# Reshaping a minibinder against a marigold reverse transcriptase zinc-binding domain-containing protein

The target was a reverse transcriptase zinc-binding domain-containing protein from Tagetes erecta, or possibly one domain of it, and the binder was a three-helix protein of 67 residues. Every structure and outcome here was computed, and none was measured in an assay.

Target sequence: MTNVVLNIHLSEMEDQWSWSGNGANEFSSNSVKKLIENNNPAFVNGEVAWEKTLPIKVNFFCWRALINRLPTREAISRRGIIIETQACPICNSHPETVEHLLLNCPGTNMIWTSLSQWCNIPSFHVDSIRGLLDHSNNINTTTSARKKIKLIFITAMWVIWKARNDTVFNNKLWNINRLVDDVKTWSSLWINNREKNGDSMWNSWSTYMSS

Starting design: NREKKRELAKKEIKEVIERYKNGEINPEEAMEELLDAVELFMMFGGDDDSEEYQKALQVMLQIAKGQ

Predicted starting complex, target first:
């Protein structure tokens, strides 16, 4: 019994909770199948957008987003955990799926619009995390610019997720301009520090995007 | 109580790692249990800067690479 879900039933005497119905066994079986499919050499060697320029935690976040293991409200409810609402905590108008929160929510769309302007790329629409990463790989520009845009896209998703958690757990205001600034700051910091000693193209790129 | 649930998820992360290191569960079991525990930790407001999250991350990466 390799997929016994003993540990997903985090027990507290008065506050036990469980995955839905027979979900413990079905959930474990489906999750193991996903892990096997996602642990192939292509996954390890780059399909997950593993970028050493970004912190490991940001790469791990991106991997969890790709395999649909972020605890959005829709994901929590789908697992049979009783919650007050599935509505997106940012817009209150749609279920909070990973795709809605990170890509399509009105508050999130405005962030992507600002980042597209900053990166000097056309506006775009994508329906999946995979689609976002594929888009970054296919922009008509230099290979160096595509790599940096991919890093910016991953950083943006991580910033959005962190801000969503601050809104949900710490009552922080959703502020699009601050989030865009955070994306610019974190992505530039990681790119500059991890390409240290004068990647002059990156410095030129940062100046170009600021103009 | 979110804080209590978050602390329980941290304890679960530690327990899964120890059971994996001791050979009590195989890599597939460890990966699934860590993913579940990390997901619960984050569900209850856990932060990805915590020591337990970072340790879980390292073990899951080791498993994913076939270690």
């Amino acid at each position: 019994m390799t997929n016994v879900v003993l540990n997903i039933h985090l027990s507290e005497m008065e506050d036990q909770w469980s995955w839905s119905g027979n979900g413990a066994n079905e959930f474990s079986s489906n999750s193991v199948k996903k892990l096997i499919e996602n642990n192939n050499p292509a996954f390890v060697n780059g399909e997950v957008a593993w970028e050493k320029t970004l912190p490991i935690k940001v790469n791990f976040f991106c991997w969890r987003a790709l395999i649909n293991r972020l605890p959005t409200r829709e994901a929590i409810s789908r697992r049979g955990i009783i919650i007050e609402t599935q509505a997106c905590p940012i817009c209150n108008s749609h279920p909070e799926t990973v795709e809605h929160l990170l890509l399509n929510c009105p508050g999130t769309n405005m962030i992507w619009t600002s980042l597209s302007q900053w990166c000097n790329i056309p506006s775009f629409h994508v329906d999946s995390i995979r689609g976002l990463l594929d888009h970054s790989n296919n922009i008509n520009t230099t290979t160096s610019a595509r790599k940096k845009i991919k890093l910016i896209f991953i950083t943006a998703m991580w910033v959005i997720w962190k801000a969503r958690n601050d809104t949900v757990f710490n009552n922080k205001l959703w502020n699009i301009n601050r989030l865009v600034d955070d994306v610019k700051t974190w992505s530039s910091l990681w790119i500059n520090n991890r390409e240290k000693n004068g990647d002059s193209m990156w410095n030129s790129w940062s100046t170009y995007m600021s103009s | 109580n979110r804080e209590k649930k978050r602390e329980l998820a941290k304890k679960e992360i530690k327990e899964v790692i120890e059971r994996y290191k001791n050979g009590e569960i195989n890599p597939e079991e460890a990966m699934e249990e860590l993913l579940d525990a990390v997901e619960l930790f984050m569900m209850f407001g856990g932060d990805d800067d915590s020591e337990e999250y970072q340790k879980a991350l390292q073990v899951m990466l080791q498993i994913a690479k076939g270690q």

The binder's second helix lay across the target, with Met31 and Leu35 against target Trp63. Its Glu32, Asp36 and Glu39 formed salt bridges with target Arg69, and Glu39 also reached target Arg79. In the following loop, binder Asp47, Asp48 and Asp49 met target Lys162 and Lys57. The third helix set Tyr53, Leu57 and Met60 around target Phe60, while the first rested Arg2 on target Phe169.

## Variant 1

Binder lysine 5 went to phenylalanine and tyrosine 53 to lysine. Lys5, in the first helix, had no lasting contact, whereas Tyr53 lay against target Phe60 and hydrogen-bonded to target Arg64. If I had to sum up the prediction for this pair, it would be far worse.

The binder took a different pose, with neither new residue engaging the target. Losing the tyrosine's contacts seemed the likelier cause, though the mutations were not separated.

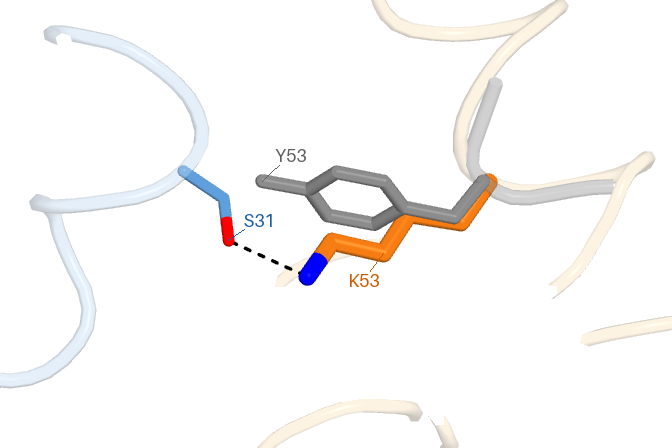
Tyrosine 53 to lysine near target Ser31, with the old binder laid onto the new pose, the old side chain gray, the new one orange and the target residue blue. Each close-up shows one of several predicted models, with close polar atoms joined by dashes; the text follows the consensus of the predictions, so the two can differ.

## Variant 2

Binder methionine 42 became leucine, and leucine 57 became valine. Met42, in the second helix, had only grazed target Arg64, Pro71, Trp161, Asn165 and Phe169, while Leu57 had nestled among target Ile56, Lys57 and Phe60. Together, these mutations were predicted to disfavor binding.

In a shifted pose, Leu42 settled against target Pro71, but Val57 kept only target Phe60. The shorter valine probably could not span the patch that leucine had covered.

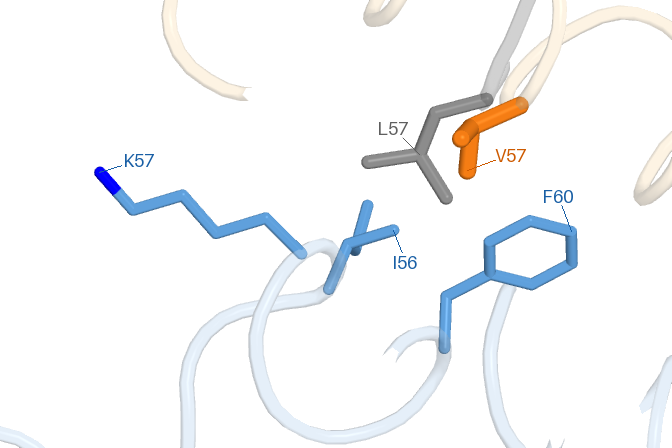
Leucine 57 to valine, beside target Ile56, Lys57 and Phe60.

## Variant 3

In the binder's second helix, leucine 35 went to tyrosine and glutamate 39 to methionine. Leu35 had leaned on target Trp63, and Glu39 had bridged target Arg69 and Arg79 while touching Pro71. The calculation placed this variant far below the running best.

No reliable pose emerged, so I could not read any new contacts. Extra bulk at position 35 or lost charge at 39 could each have been responsible.

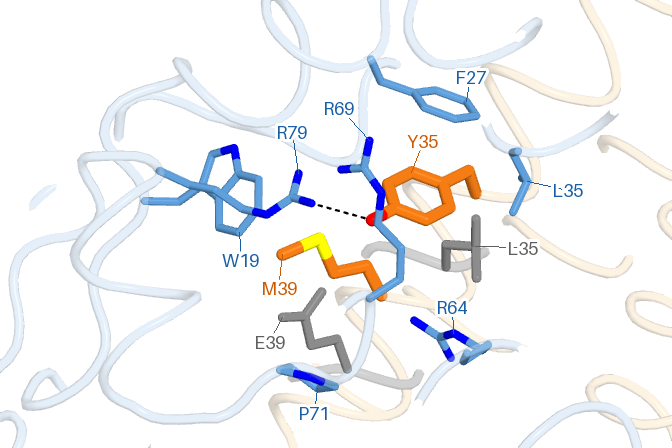
Glutamate 39 to methionine and leucine 35 to tyrosine, with target residues including Arg64, Arg69, Pro71 and Arg79.

## Variant 4

Binder leucine 35 and methionine 42 both went to phenylalanine. The leucine had sat against target Trp63, and the methionine had loosely brushed the area around target Arg64 and Pro71. Given the two rings, binding was expected to be greatly diminished.

The binder could not be placed with confidence. Rigid rings may have crowded this face of the helix, but there were no contacts to confirm it.

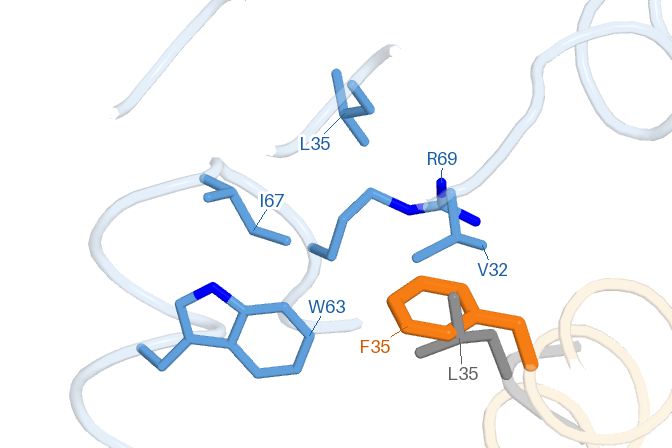
Leucine 35 to phenylalanine, with target residues including Val32, Trp63, Ile67 and Arg69.

## Variant 5

Binder leucine 8 became histidine, and methionine 42 became tyrosine. Leu8, in the first helix, had no regular partner on the target, and Met42 had only its glancing contacts. Set against the running best, the predicted affinity came out far behind.

The pose was again uncertain. A ring at position 42 may have been too large, although a polar histidine could also have disturbed the binder's own fold.

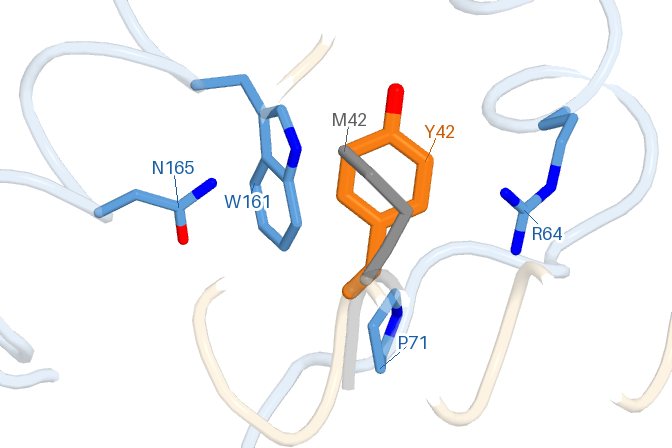
Methionine 42 to tyrosine, among target Arg64, Pro71, Trp161 and Asn165.

## Variant 6

The only mutation was binder phenylalanine 44 to leucine, late in the second helix, where the ring had just skimmed target Phe169. In the model, this made the binder far less sticky toward the target.

Leu44 skimmed the same residue, yet the pose moved and binder Glu32 lost its salt bridge to target Arg69. The local contacts did not explain so large a drop. I suspected that the ring helped support the binder's shape.

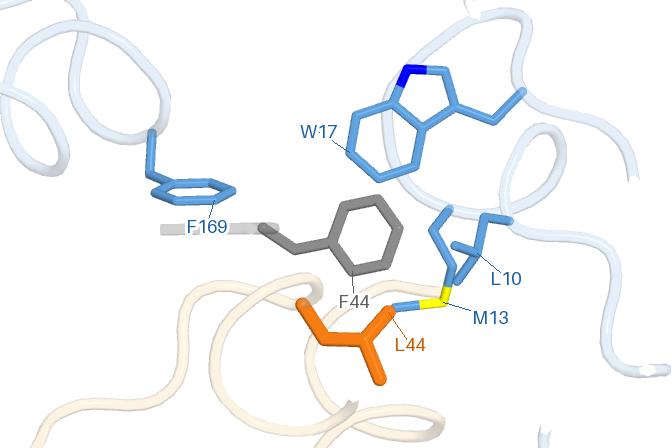
Phenylalanine 44 to leucine, near target Leu10, Met13, Trp17 and Phe169.

## Variant 7

Still on the starting design, binder aspartate 36 went to asparagine and lysine 55 to methionine. Asp36 had formed a salt bridge with target Arg69, and Lys55, in the third helix, had no consistent contact. In a word, the prediction was better, and both mutations were carried forward in the new running best.

The pose adjusted, with Asn36 hydrogen-bonding to target Arg69 and Met55 finding no partner. With binder Glu32 and Glu39 already serving that arginine, another acid may have been unnecessary. Methionine might also have helped its helix, so neither mutation could take sole credit.

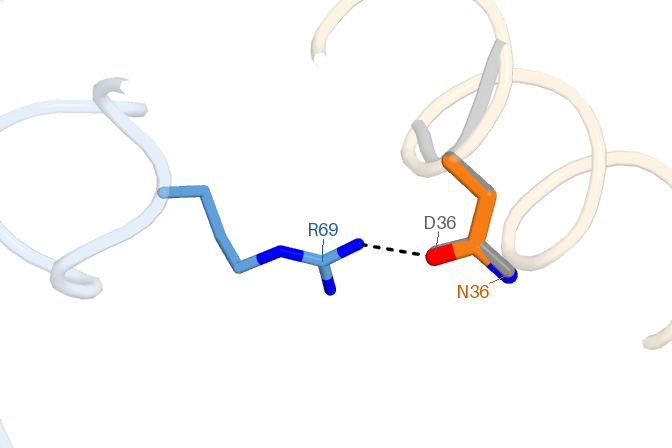
Aspartate 36 to asparagine beside target Arg69, with the old binder laid onto the new pose.

## Variant 8

Binder glutamate 28 became arginine, and glutamate 39 became valine. Glu28, early in the second helix, had brushed target Val32, while Glu39 had held target Arg69 and Arg79. This pair was predicted to disfavor binding strongly.

Arg28 made no stable contact, and Val39 only grazed target Arg69 and Pro71. As the binder moved, its Asn36 also lost the hydrogen bond. A short, nonpolar side chain facing arginines was the likelier culprit.

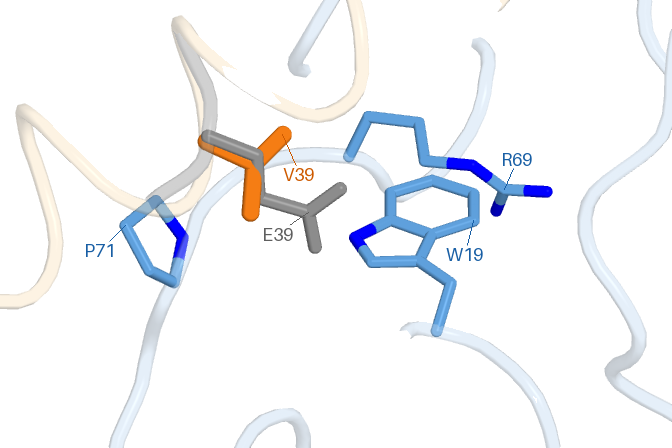
Glutamate 39 to valine near target Trp19, Arg69 and Pro71, with the old binder laid onto the new pose.

## Variant 9

Binder glutamate 28 went to aspartate and leucine 61 to phenylalanine. Glu28 had lightly touched target Val32, and Leu61, in the third helix, had rested on target Trp50 and Ile56. Modelling placed the variant far below the running best.

Asp28 skimmed target Ser29 and Asn30, and Phe61 kept target Trp50 but lost Ile56. Binder Met31 also came away from target Val32. The larger ring may have nudged the binder out of position, though the shorter acid could have contributed.

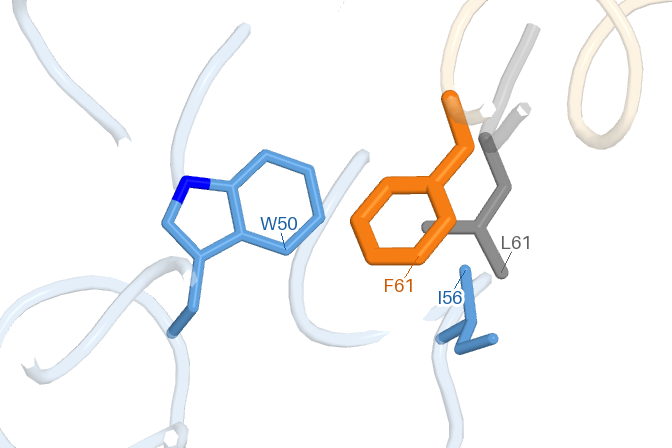
Leucine 61 to phenylalanine, beside target Trp50 and Ile56.

## Variant 10

Binder glutamate 39 went to glutamine on its own. The glutamate had lain against target Pro71 and paired with target Arg69 and Arg79. Given this mutation, the model expected greatly diminished binding.

In the shifted pose, Gln39 touched and hydrogen-bonded to target Arg69, but the salt bridges were gone. Because glutamine has nearly the same shape as glutamate, this was good evidence that the negative charge itself mattered.

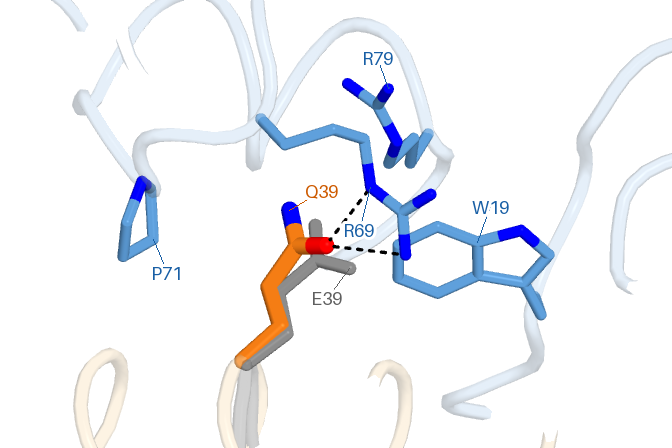
Glutamate 39 to glutamine among target Trp19, Arg69, Pro71 and Arg79, with the old binder laid onto the new pose.

## Variant 11

Binder leucine 35 and lysine 65 both became glutamate. Leu35 had pressed against target Trp63, while Lys65, near the end of the third helix, had no lasting contact. The computed affinity came out far behind that of the running best.

The binder shifted so that its Glu35 and Glu39 formed salt bridges with target Arg64, and its Val38 met target Phe60. However, binder Met31 left target Val32, and binder Asn36 lost its bond to target Arg69. The new salt bridges apparently could not repay the loss of hydrophobic contact around the tryptophan.

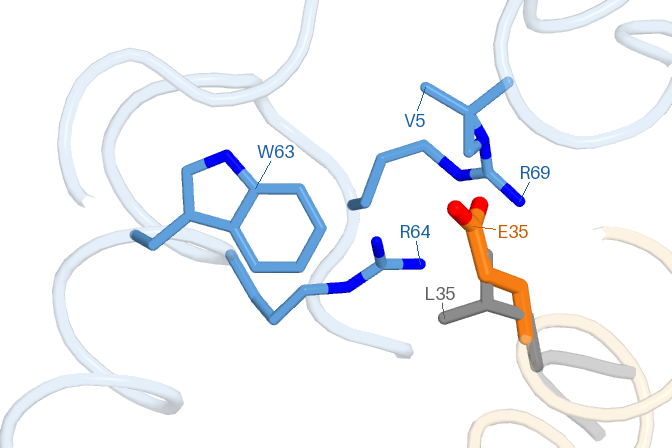
Leucine 35 to glutamate, with target Val5, Trp63, Arg64 and Arg69.

## Variant 12

The single mutation was binder methionine 42 to glutamate. In the running best, the methionine had rested on target Pro71. As modelled, the change made the binder stickier toward the target, and it was carried forward.

Glu42 kept the proline contact and added a salt bridge to target Arg64. With the accompanying shift, binder Leu35 reached that arginine too, and binder Asp48 paired with target Lys57. Glutamate probably suited the site because its slim stem could lie along the proline while its tip met a positive charge.

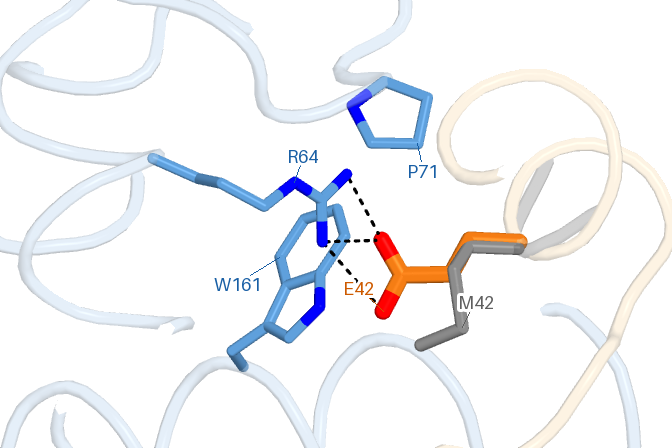
Methionine 42 to glutamate near target Arg64, Pro71 and Trp161, with the old binder laid onto the new pose.

## Variant 13

Binder lysine 21 went to threonine and leucine 35 to arginine. Lys21, in the first helix, had no regular contact, whereas Leu35 now sat among target Trp63, Arg64 and Arg69. Put briefly, the prediction was far worse.

The pose moved, Thr21 stayed unengaged, and Arg35 lay against target Arg69 without the leucine's other contacts. Repulsion between like charges, added to the lost fit against the tryptophan, seemed the best explanation.

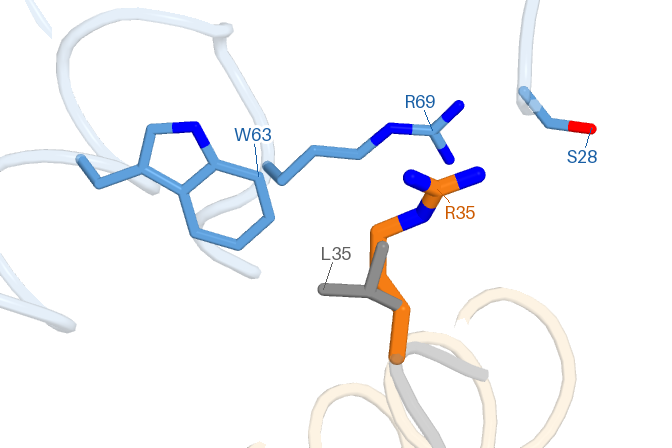
Leucine 35 to arginine near target Ser28, Trp63 and Arg69, with the old binder laid onto the new pose.

## Variant 14

Binder glutamate 32 became serine, and alanine 64 became lysine. Glu32 had paired with target Arg69, and Ala64, in the third helix, had no persistent contact. The predicted influence on binding was about neutral, so neither mutation was kept.

In an adjusted pose, Ser32 no longer engaged the target, while Lys64 lay against target Trp50. Either that salt bridge was dispensable or the new contact made up for it.

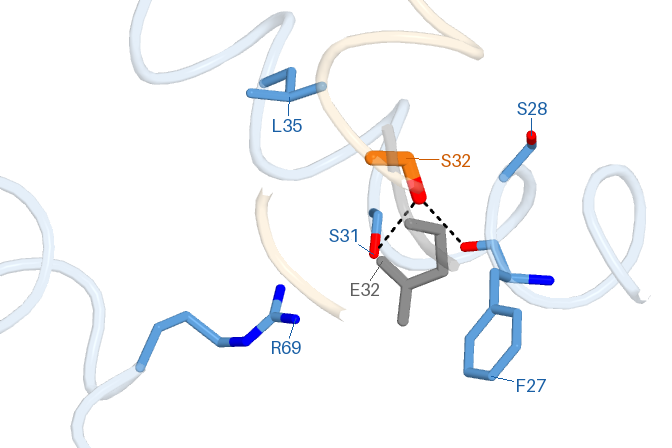
Glutamate 32 to serine, with target residues including Phe27, Ser28, Ser31 and Arg69.

## Variant 15

In the binder's second helix, methionine 31 went to phenylalanine and valine 38 to isoleucine. Met31 had rested on target Val32, and Val38 had hardly reached target Phe60 and Arg64. The calculation placed this variant above the running best, and both mutations were kept.

As the pose shifted, Phe31 settled among target Ile36, Phe43 and Trp63, and Ile38 came up against target Phe60. Both larger side chains appeared to fill hydrophobic space, though their contributions could not be separated.

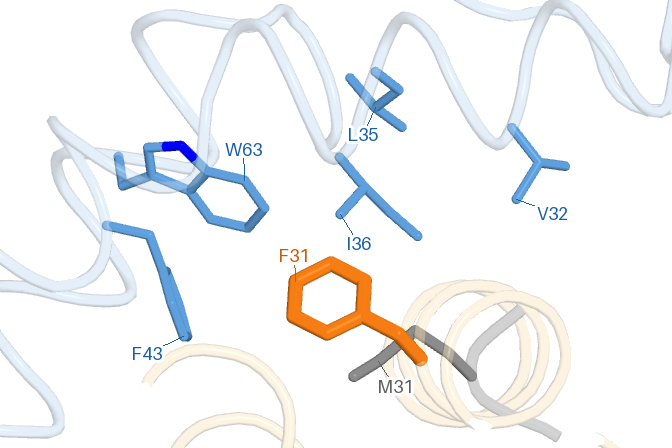
Methionine 31 to phenylalanine, with target residues including Val32, Ile36, Phe43 and Trp63.

## Variant 16

Binder asparagine 1 went to aspartate and glutamine 54 to lysine. Asn1, at the tip of the chain, had no stable contact, and Gln54, in the third helix, had brushed target Lys57. The predicted affinity came out about even with the running best, which was retained.

The pose shifted, but neither new residue engaged the target, consistent with both positions being peripheral.

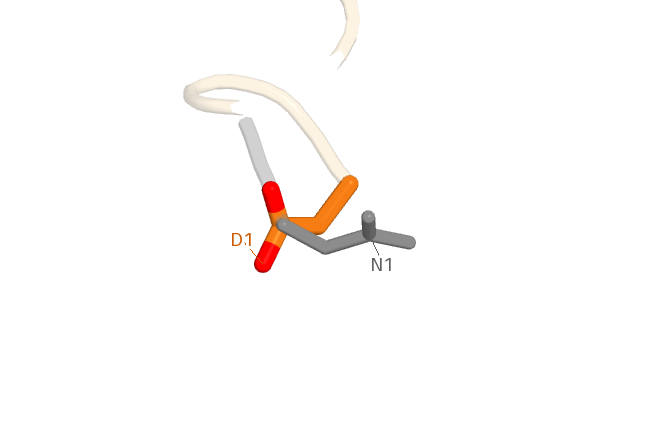
Asparagine 1 to aspartate, with the old binder laid onto the new pose and no target residue near enough to draw.

## The final design

The best design overall was variant 15. It carried methionine 31 to phenylalanine, aspartate 36 to asparagine, valine 38 to isoleucine, methionine 42 to glutamate and lysine 55 to methionine. It was predicted to bind far better than the starting design, with a confidently modelled interface.

Final design: NREKKRELAKKEIKEVIERYKNGEINPEEAFEELLNAIELFEMFGGDDDSEEYQMALQVMLQIAKGQ

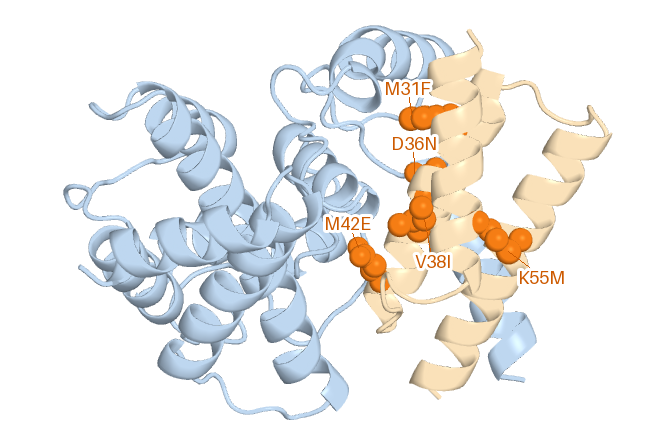
The whole final complex, with the target pale blue, the binder pale orange and the side chains that differ from the start as orange spheres.

## What this target wants from a binder

The predictions favored well-placed acids on the binder's second helix: Glu39 for target Arg69 and Arg79, and Glu42 for target Arg64. Each was supported by a single mutation. Charge seemed less important at binder positions 32 and 36, and a neutral hydrogen-bonding residue served at 36. The binder's acidic loop at 47 to 49 paired with target Lys57 and Lys162, but was never varied.

They also favored hydrophobic side chains of suitable size. Binder Phe31 and Leu35 covered target Trp63, binder Ile38, Tyr53, Leu57 and Met60 surrounded target Phe60, and binder Leu61 met target Phe43 and Ile56. Binder Phe44 was worth keeping despite its scant contact.

The clearest things to avoid in the binder were neutralizing position 39 and trading the ring at 44 for leucine. Paired mutations also argued, less directly, against charges or rings at 35, rings at 42 or 61, lysine at 53 and a shorter side chain at 57.